The target was a PqqD family protein from Dorea. Its binding site combined an exposed strand, running through V31, L32 and N33, with a neighbouring helical face that included D75, V79 and F82. The binder was a 122-residue nanobody that met this site mainly through its CDR3 loop.

Target sequence: MKRSKSYVLRSLGDEWFLIPRGEKAEEIKGVLNLSETAAFIYNHIEETEDAEALENLLEREYHVTDEEKKGMRADIQEVLQFFYDYGMIEEMR

Starting nanobody: QVQLQESGGGLVQAGDSLRLSCTTSGSIDSIKKMGWFRQAPGEEREFGASISRDGSTNYADSVKGRFTISRDNAKNTVYLQMNSLKAEDTAVYYCAAWVELSSRLLSYIIYWGQGTQVTVSS

A model of the two together, with the target as the first chain:
Amino acid sequence: MKRSKSYVLRSLGDEWFLIPRGEKAEEIKGVLNLSETAAFIYNHIEETEDAEALENLLEREYHVTDEEKKGMRADIQEVLQFFYDYGMIEEMR
Amino acid sequence: QVQLQESGGGLVQAGDSLRLSCTTSGSIDSIKKMGWFRQAPGEEREFGASISRDGSTNYADSVKGRFTISRDNAKNTVYLQMNSLKAEDTAVYYCAAWVELSSRLLSYIIYWGQGTQVTVSS
């Protein structure tokens, strides 16, 4: 998976945003607010292969409980699909 | 989808007042709040003011006390009353809508319109 050059990730205060650039900014007049977890996913997308790898990485970087793990794989898949559909990432697996 | 139409920009003198309007249409049910951003030449777009569905307002420090945001739900319109305008208020003003998403990890998208120019001469 690969990040699109048409977007930039920025933080403003405690919030994260994916901001379209160049021609994409003319096509999409808006920015996406990301949770801290979604921003982490975006930042590590090029070094991981799929949602399972991202889930394992999240568990290593944060103290994720068994309760917090419920639905995490599905949430990651949903975010990756959203990123792909909006052209924020390329080469989804 | 949400469409945003700004109006009310123009050229004014320092100390004057100006009222911007923004009408929304399309899929407006998911809008959790409306607001205004502004962008001066050569600068990044910055937050100005917002009003939530429940009427709660928020203002940037640079405009607090001078700008007032309000809404008319019957007209799907948000207003920005700008008083005591200064040269540093010169910018393109963008109406913005915060649209909720149904994802647990993706909270919202901020959409904005084409912008309306406000120029304050001294």

Residues are numbered sequentially along each chain, not by an antibody scheme. Every structure and binding outcome here was computed, and none was measured.

## Mutant 1: I110L

With I110L, the binder's predicted affinity slipped. In CDR3, I110 had rested against the target's V31 and shared a backbone hydrogen bond with it. The leucine mutant could not be placed reliably. Isoleucine's branching near the backbone favors strands, which may have mattered in this starting context.

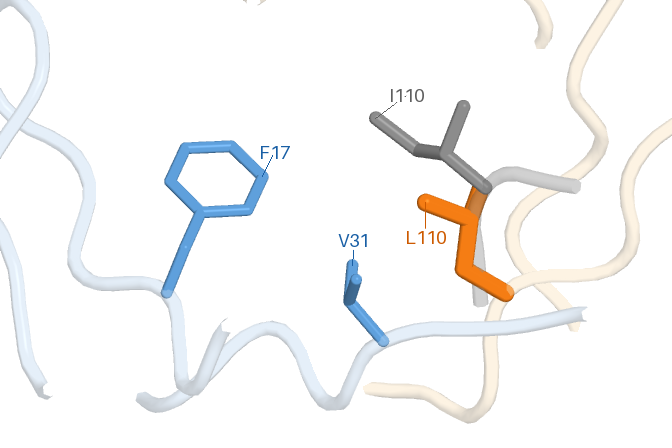
I110L is shown near F17 and V31, with the old side chain gray, the new one orange and target residues blue. Throughout, dashed lines are the polar contacts of just the one model drawn; a bond that most other predictions lack is treated as absent in the text.

## Mutant 2: L106I

The expected effect of L106I on affinity was detrimental. This CDR3 leucine had nestled against the target's V79 and F82, whereas isoleucine left the binding mode uncertain. Both are equally greasy, so the hydrophobic patch probably selected for shape.

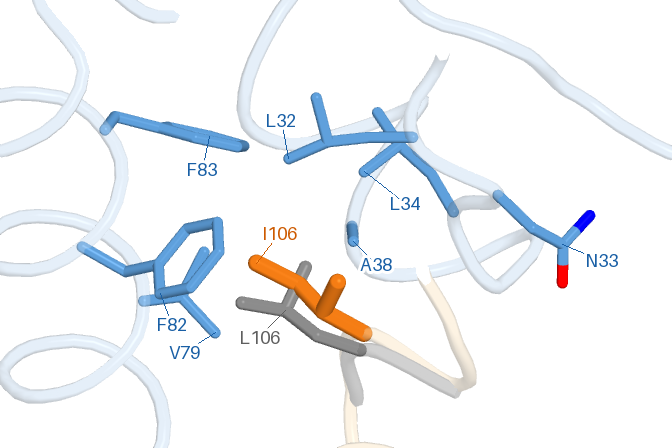
L106I is shown with target residues including L32, V79 and F82.

## Mutant 3: I110Q

Swapped into the best design so far, I110Q impaired predicted binding. No dependable pose remained to show the backbone bond or side-chain contact with the target's V31. A polar amide was plausibly a poor partner for valine.

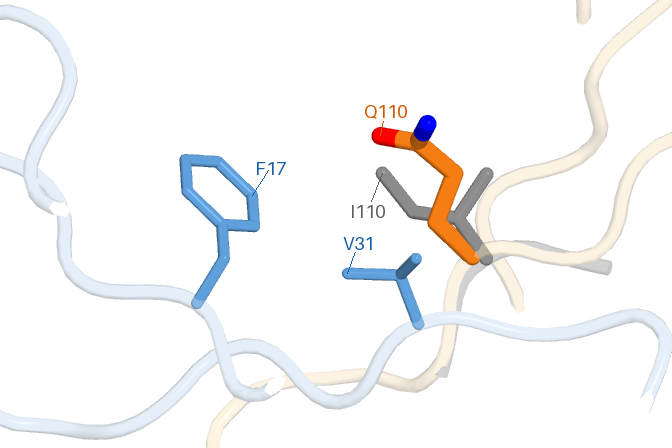
I110Q is shown beside the target's F17 and V31.

## Mutant 4: Y108L

Set against the best design so far, Y108L was predicted to bind less well. The CDR3 tyrosine had hydrogen-bonded to the target's E15, leaned on F17 and N33, and paired with the N33 backbone. Leucine gave no trustworthy complex, perhaps because it lacked tyrosine's reach and flat ring.

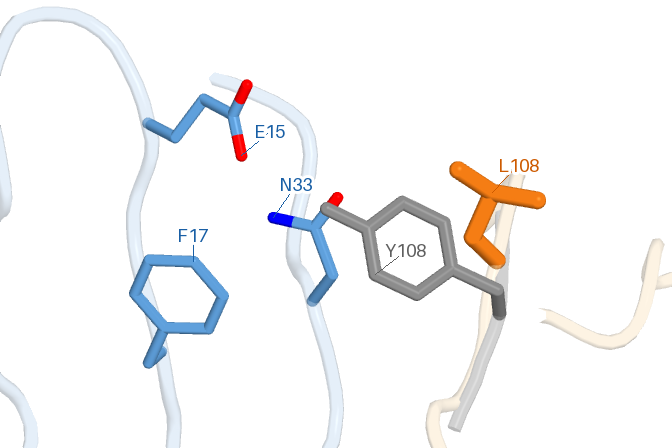
Y108L is shown with the target's E15, F17 and N33.

## Mutant 5: L105Q

The computed verdict on L105Q was destabilizing for binding. L105, in CDR3, had hydrogen-bonded through its backbone to the target's S35 while its side chain lay against T37, D75 and V79. The mutant's position was unresolved. Burying glutamine's amide there probably cost favorable interactions with water.

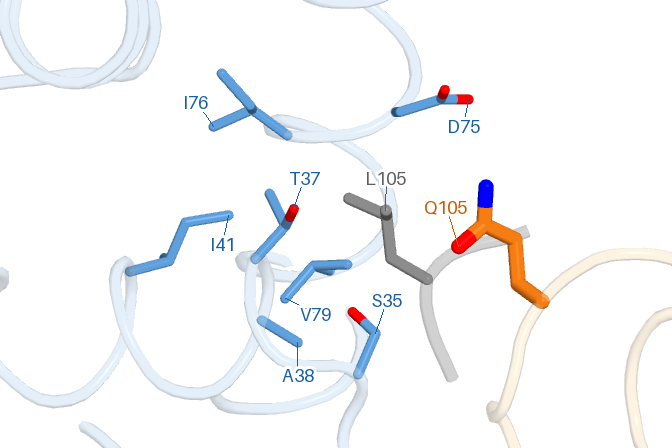
L105Q is laid onto the earlier design's pose, near the target's S35, T37, D75 and V79.

## Mutant 6: Y111F

With Y111F, predicted affinity climbed. Before and after, this CDR3 ring only grazed the target's K29 and G30, so the contacts did not explain why removing a hydroxyl helped. The edit was carried forward, the first change to the best design so far.

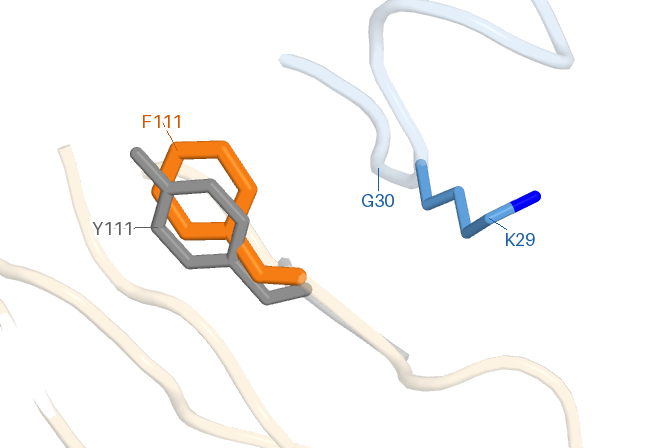
Y111F is shown beside the target's K29 and G30.

## Mutant 7: M34T

No appreciable effect on affinity was expected from M34T. Neither residue at this CDR1 position made lasting contact with the target. Elsewhere, the binder's R104 gained a hydrogen bond to the target's K70 backbone, without evident benefit. M34 stayed.

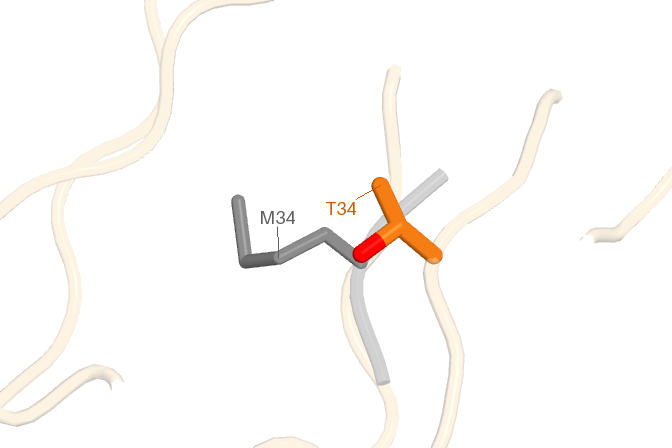
M34T is shown with no target residue close enough to draw.

## Mutant 8: F111T

Introducing F111T weakened modelled binding. Phenylalanine had merely brushed the target's K29 and G30, yet threonine left the docking uncertain. Such light contact hardly explained the loss; the ring may instead have supported the binder's own loop.

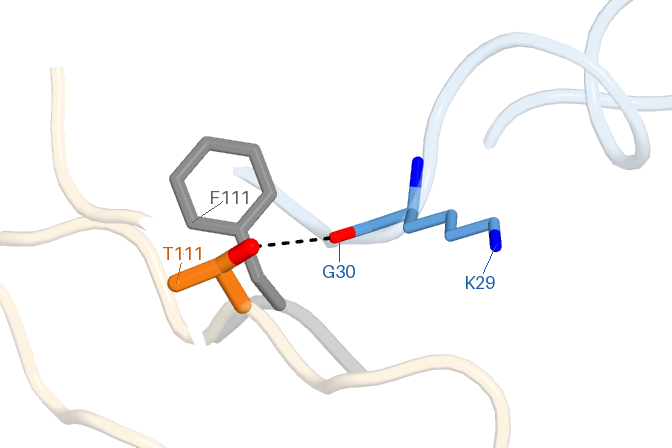
F111T is shown near the target's K29 and G30.

## Mutant 9: L105Y

The L105Y mutant was predicted to be far inferior to the best design so far. Leucine's bonds to the target's S35 and its fit against T37, D75 and V79 gave way to an unreliable pose. As with glutamine, a polar group may have been unwelcome in this recess.

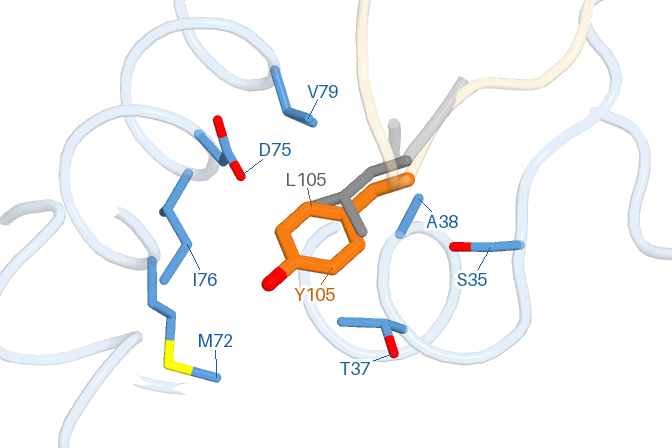
L105Y is shown among target residues including S35, T37, D75 and V79.

## Mutant 10: Y108H

Y108H was computed to be strongly destabilizing for binding. Tyrosine had bonded to the target's E15 and held N33 through both backbone and side chain; histidine yielded no credible arrangement. Together with the leucine result, this suggested a preference for a large aromatic side chain.

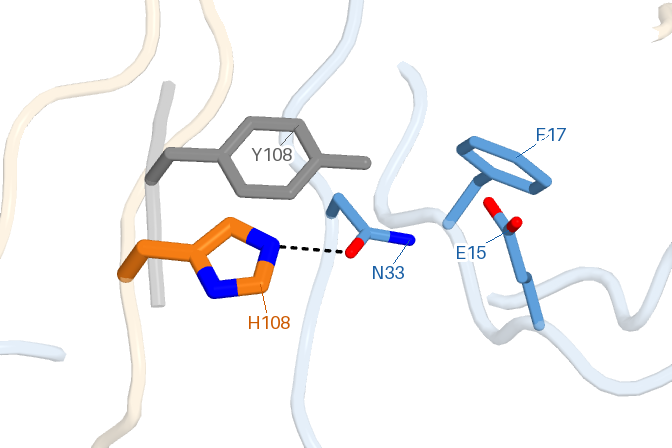
Y108H is shown with the target's E15, F17 and N33.

## Mutant 11: L106F+I109Y+F111L

Where L106F+I109Y+F111L was made, predicted affinity fell steeply. In CDR3, L106 had met the target's V79 and F82, I109 had met L32, and F111 had skimmed K29 and G30. The mutant could not be docked with confidence. Two bulkier residues might have crowded the interface, but no single edit could be blamed.

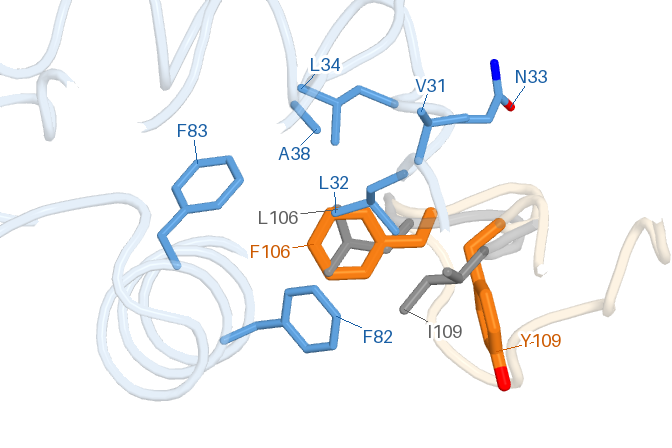
L106F and I109Y are shown with target residues including L32, N33 and F82.

## Mutant 12: L105F

L105F had essentially no expected effect on affinity. Phenylalanine kept the backbone bonds to the target's S35 and the contacts with T37, D75 and V79, and also reached A38. The binder's R104 added hydrogen bonds to the target's E68 and K70 backbones. A ring evidently fitted, implicating tyrosine's hydroxyl in mutant 9. With no net gain, leucine stayed.

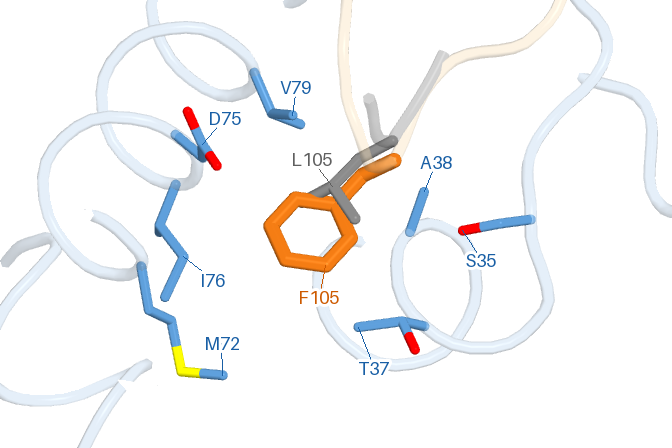
L105F is shown among target residues including T37, A38, D75 and V79.

## Mutant 13: S107N

Placed in the best design so far, S107N greatly boosted predicted binding. The CDR3 serine had hydrogen-bonded to the target's N33. Asparagine did too, while also pressing against N33 and pairing with its backbone. Nearby, the binder's L106 gained contact with the target's L32, and I109 with F82 and Y86. An amide can both donate and accept hydrogen bonds, and this one seemingly seated the loop more snugly. The edit joined Y111F in the best design so far.

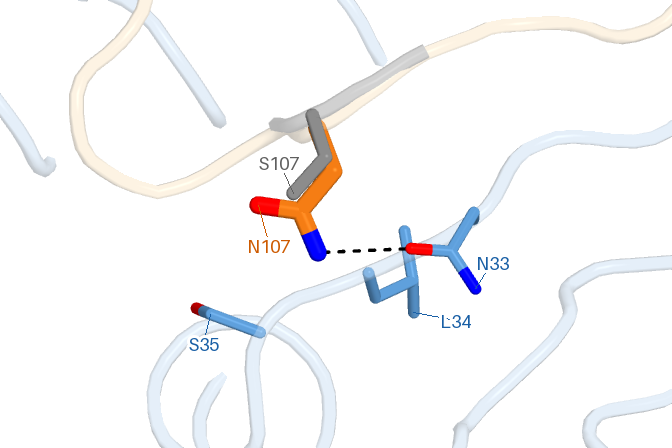
S107N is shown beside the target's N33, L34 and S35.

## Mutant 14: N58D

Compared with the best design so far, N58D was about indistinguishable in predicted binding. This CDR2 position stayed clear of the target either way, which probably made the added charge harmless. The binder's R104 settled against the target's D75, but the edit was not retained.

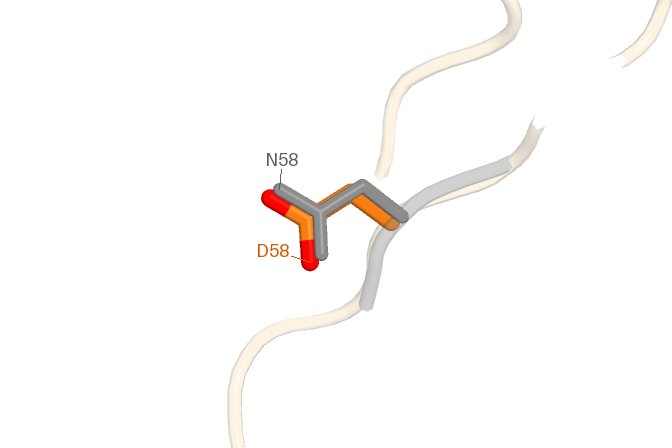
N58D is shown with no target residue within drawing range.

## Mutant 15: S103P

The predicted verdict on S103P was unfavorable for binding. The CDR3 serine had lightly touched the target's E78 and V79. Proline sat against E78 and the binder's R104 against D75, but L106 lost the target's L32. Proline's rigid backbone may have pulled the loop out of its better fit.

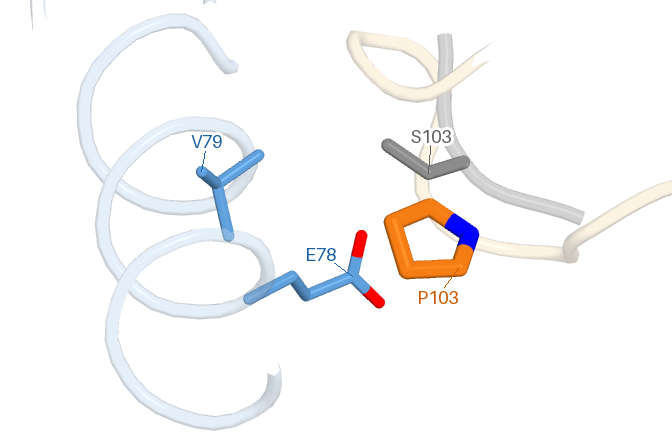
S103P is shown near the target's E78 and V79.

## Mutant 16: S30N+S52T+I110L

With S30N+S52T+I110L, predicted affinity rose. Positions 30 in CDR1 and 52 in CDR2 had no persistent target contact before or after. L110 kept isoleucine's backbone bond and side-chain contact with the target's V31. The binder's Y108 lost its bond to E15, and I109 its contact with L32, so the contacts did not explain the gain.

No edit could be credited individually. I110L alone had hurt the starting design, which suggested that its effect depended on the surrounding sequence. All three edits passed into the best design so far.

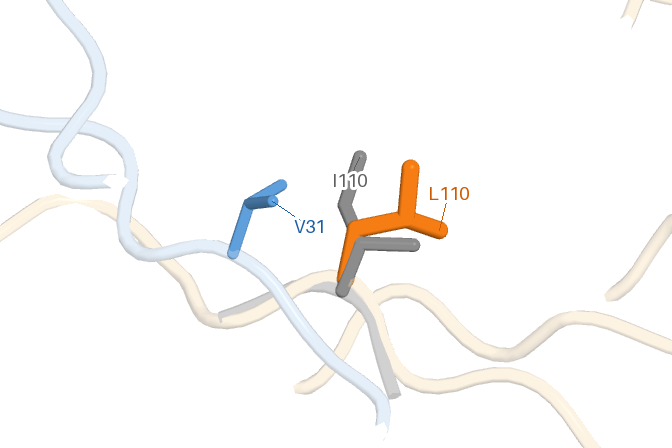
I110L is shown against the target's V31.

## Mutant 17: S103P

In this updated background, the expected effect of S103P was detrimental. Where serine had only skirted the target's E78 and V79, proline lay against E78 and F82. The binder's I109 regained the target's L32, but L106 again lost it. The repeated loss suggested that proline disturbed the loop more than its new contacts could repay.

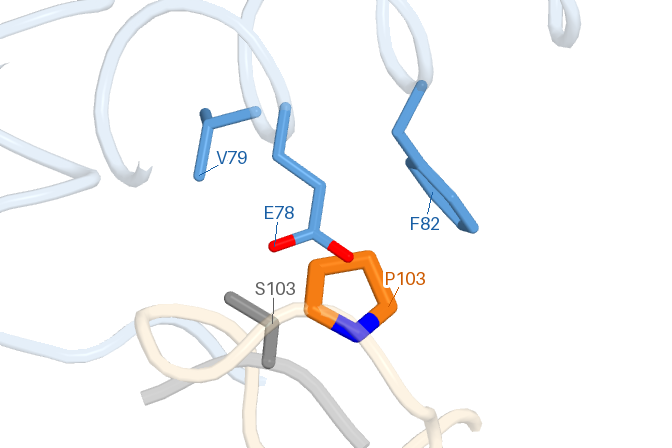
S103P is shown with the target's E78, V79 and F82.

## The design and its target

The best design overall was mutant 16, carrying S30N+S52T+S107N+I110L+Y111F. It had a confidently modelled interface and was predicted to bind far better than the start.

Final nanobody: QVQLQESGGGLVQAGDSLRLSCTTSGSIDNIKKMGWFRQAPGEEREFGASITRDGSTNYADSVKGRFTISRDNAKNTVYLQMNSLKAEDTAVYYCAAWVELSSRLLNYILFWGQGTQVTVSS

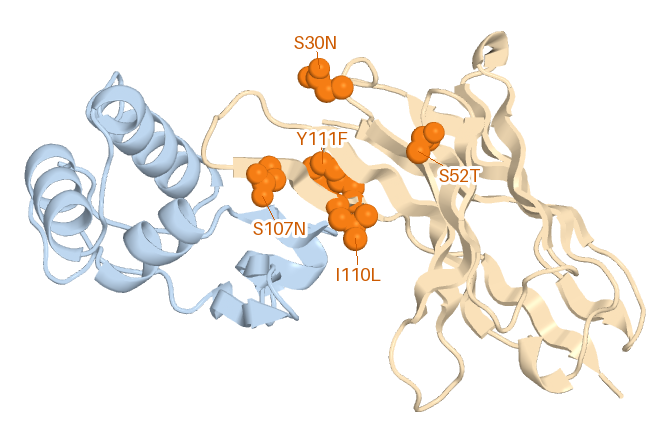
The final complex is shown with the target pale blue, the binder pale orange and side chains changed from the start as orange spheres.

The predictions favored a CDR3 that paired its backbone with the target's strand and its flanks: binder L105 with S35, N107 and Y108 with N33, L110 with V31, and framework W112 with K29. Asparagine at 107 gave the largest single-edit gain. Tyrosine was preferred at 108, although its bond to the target's E15 proved dispensable. Position 110 suited an aliphatic residue, with the choice depending on context, and 111 did best with phenylalanine.

On the helical face, the models favored hydrophobic side chains: leucine or phenylalanine at binder position 105, and leucine at 106 against the target's L32, V79 and F82. The binder's L101 and I109 also covered F82, and R104 formed a salt bridge with D75, though none of these was varied alone.

The predictions argued against proline at 103, polar groups at 105, isoleucine at 106, leucine or histidine at 108, glutamine at 110 and threonine at 111. Extra contacts alone did not reliably improve predicted binding.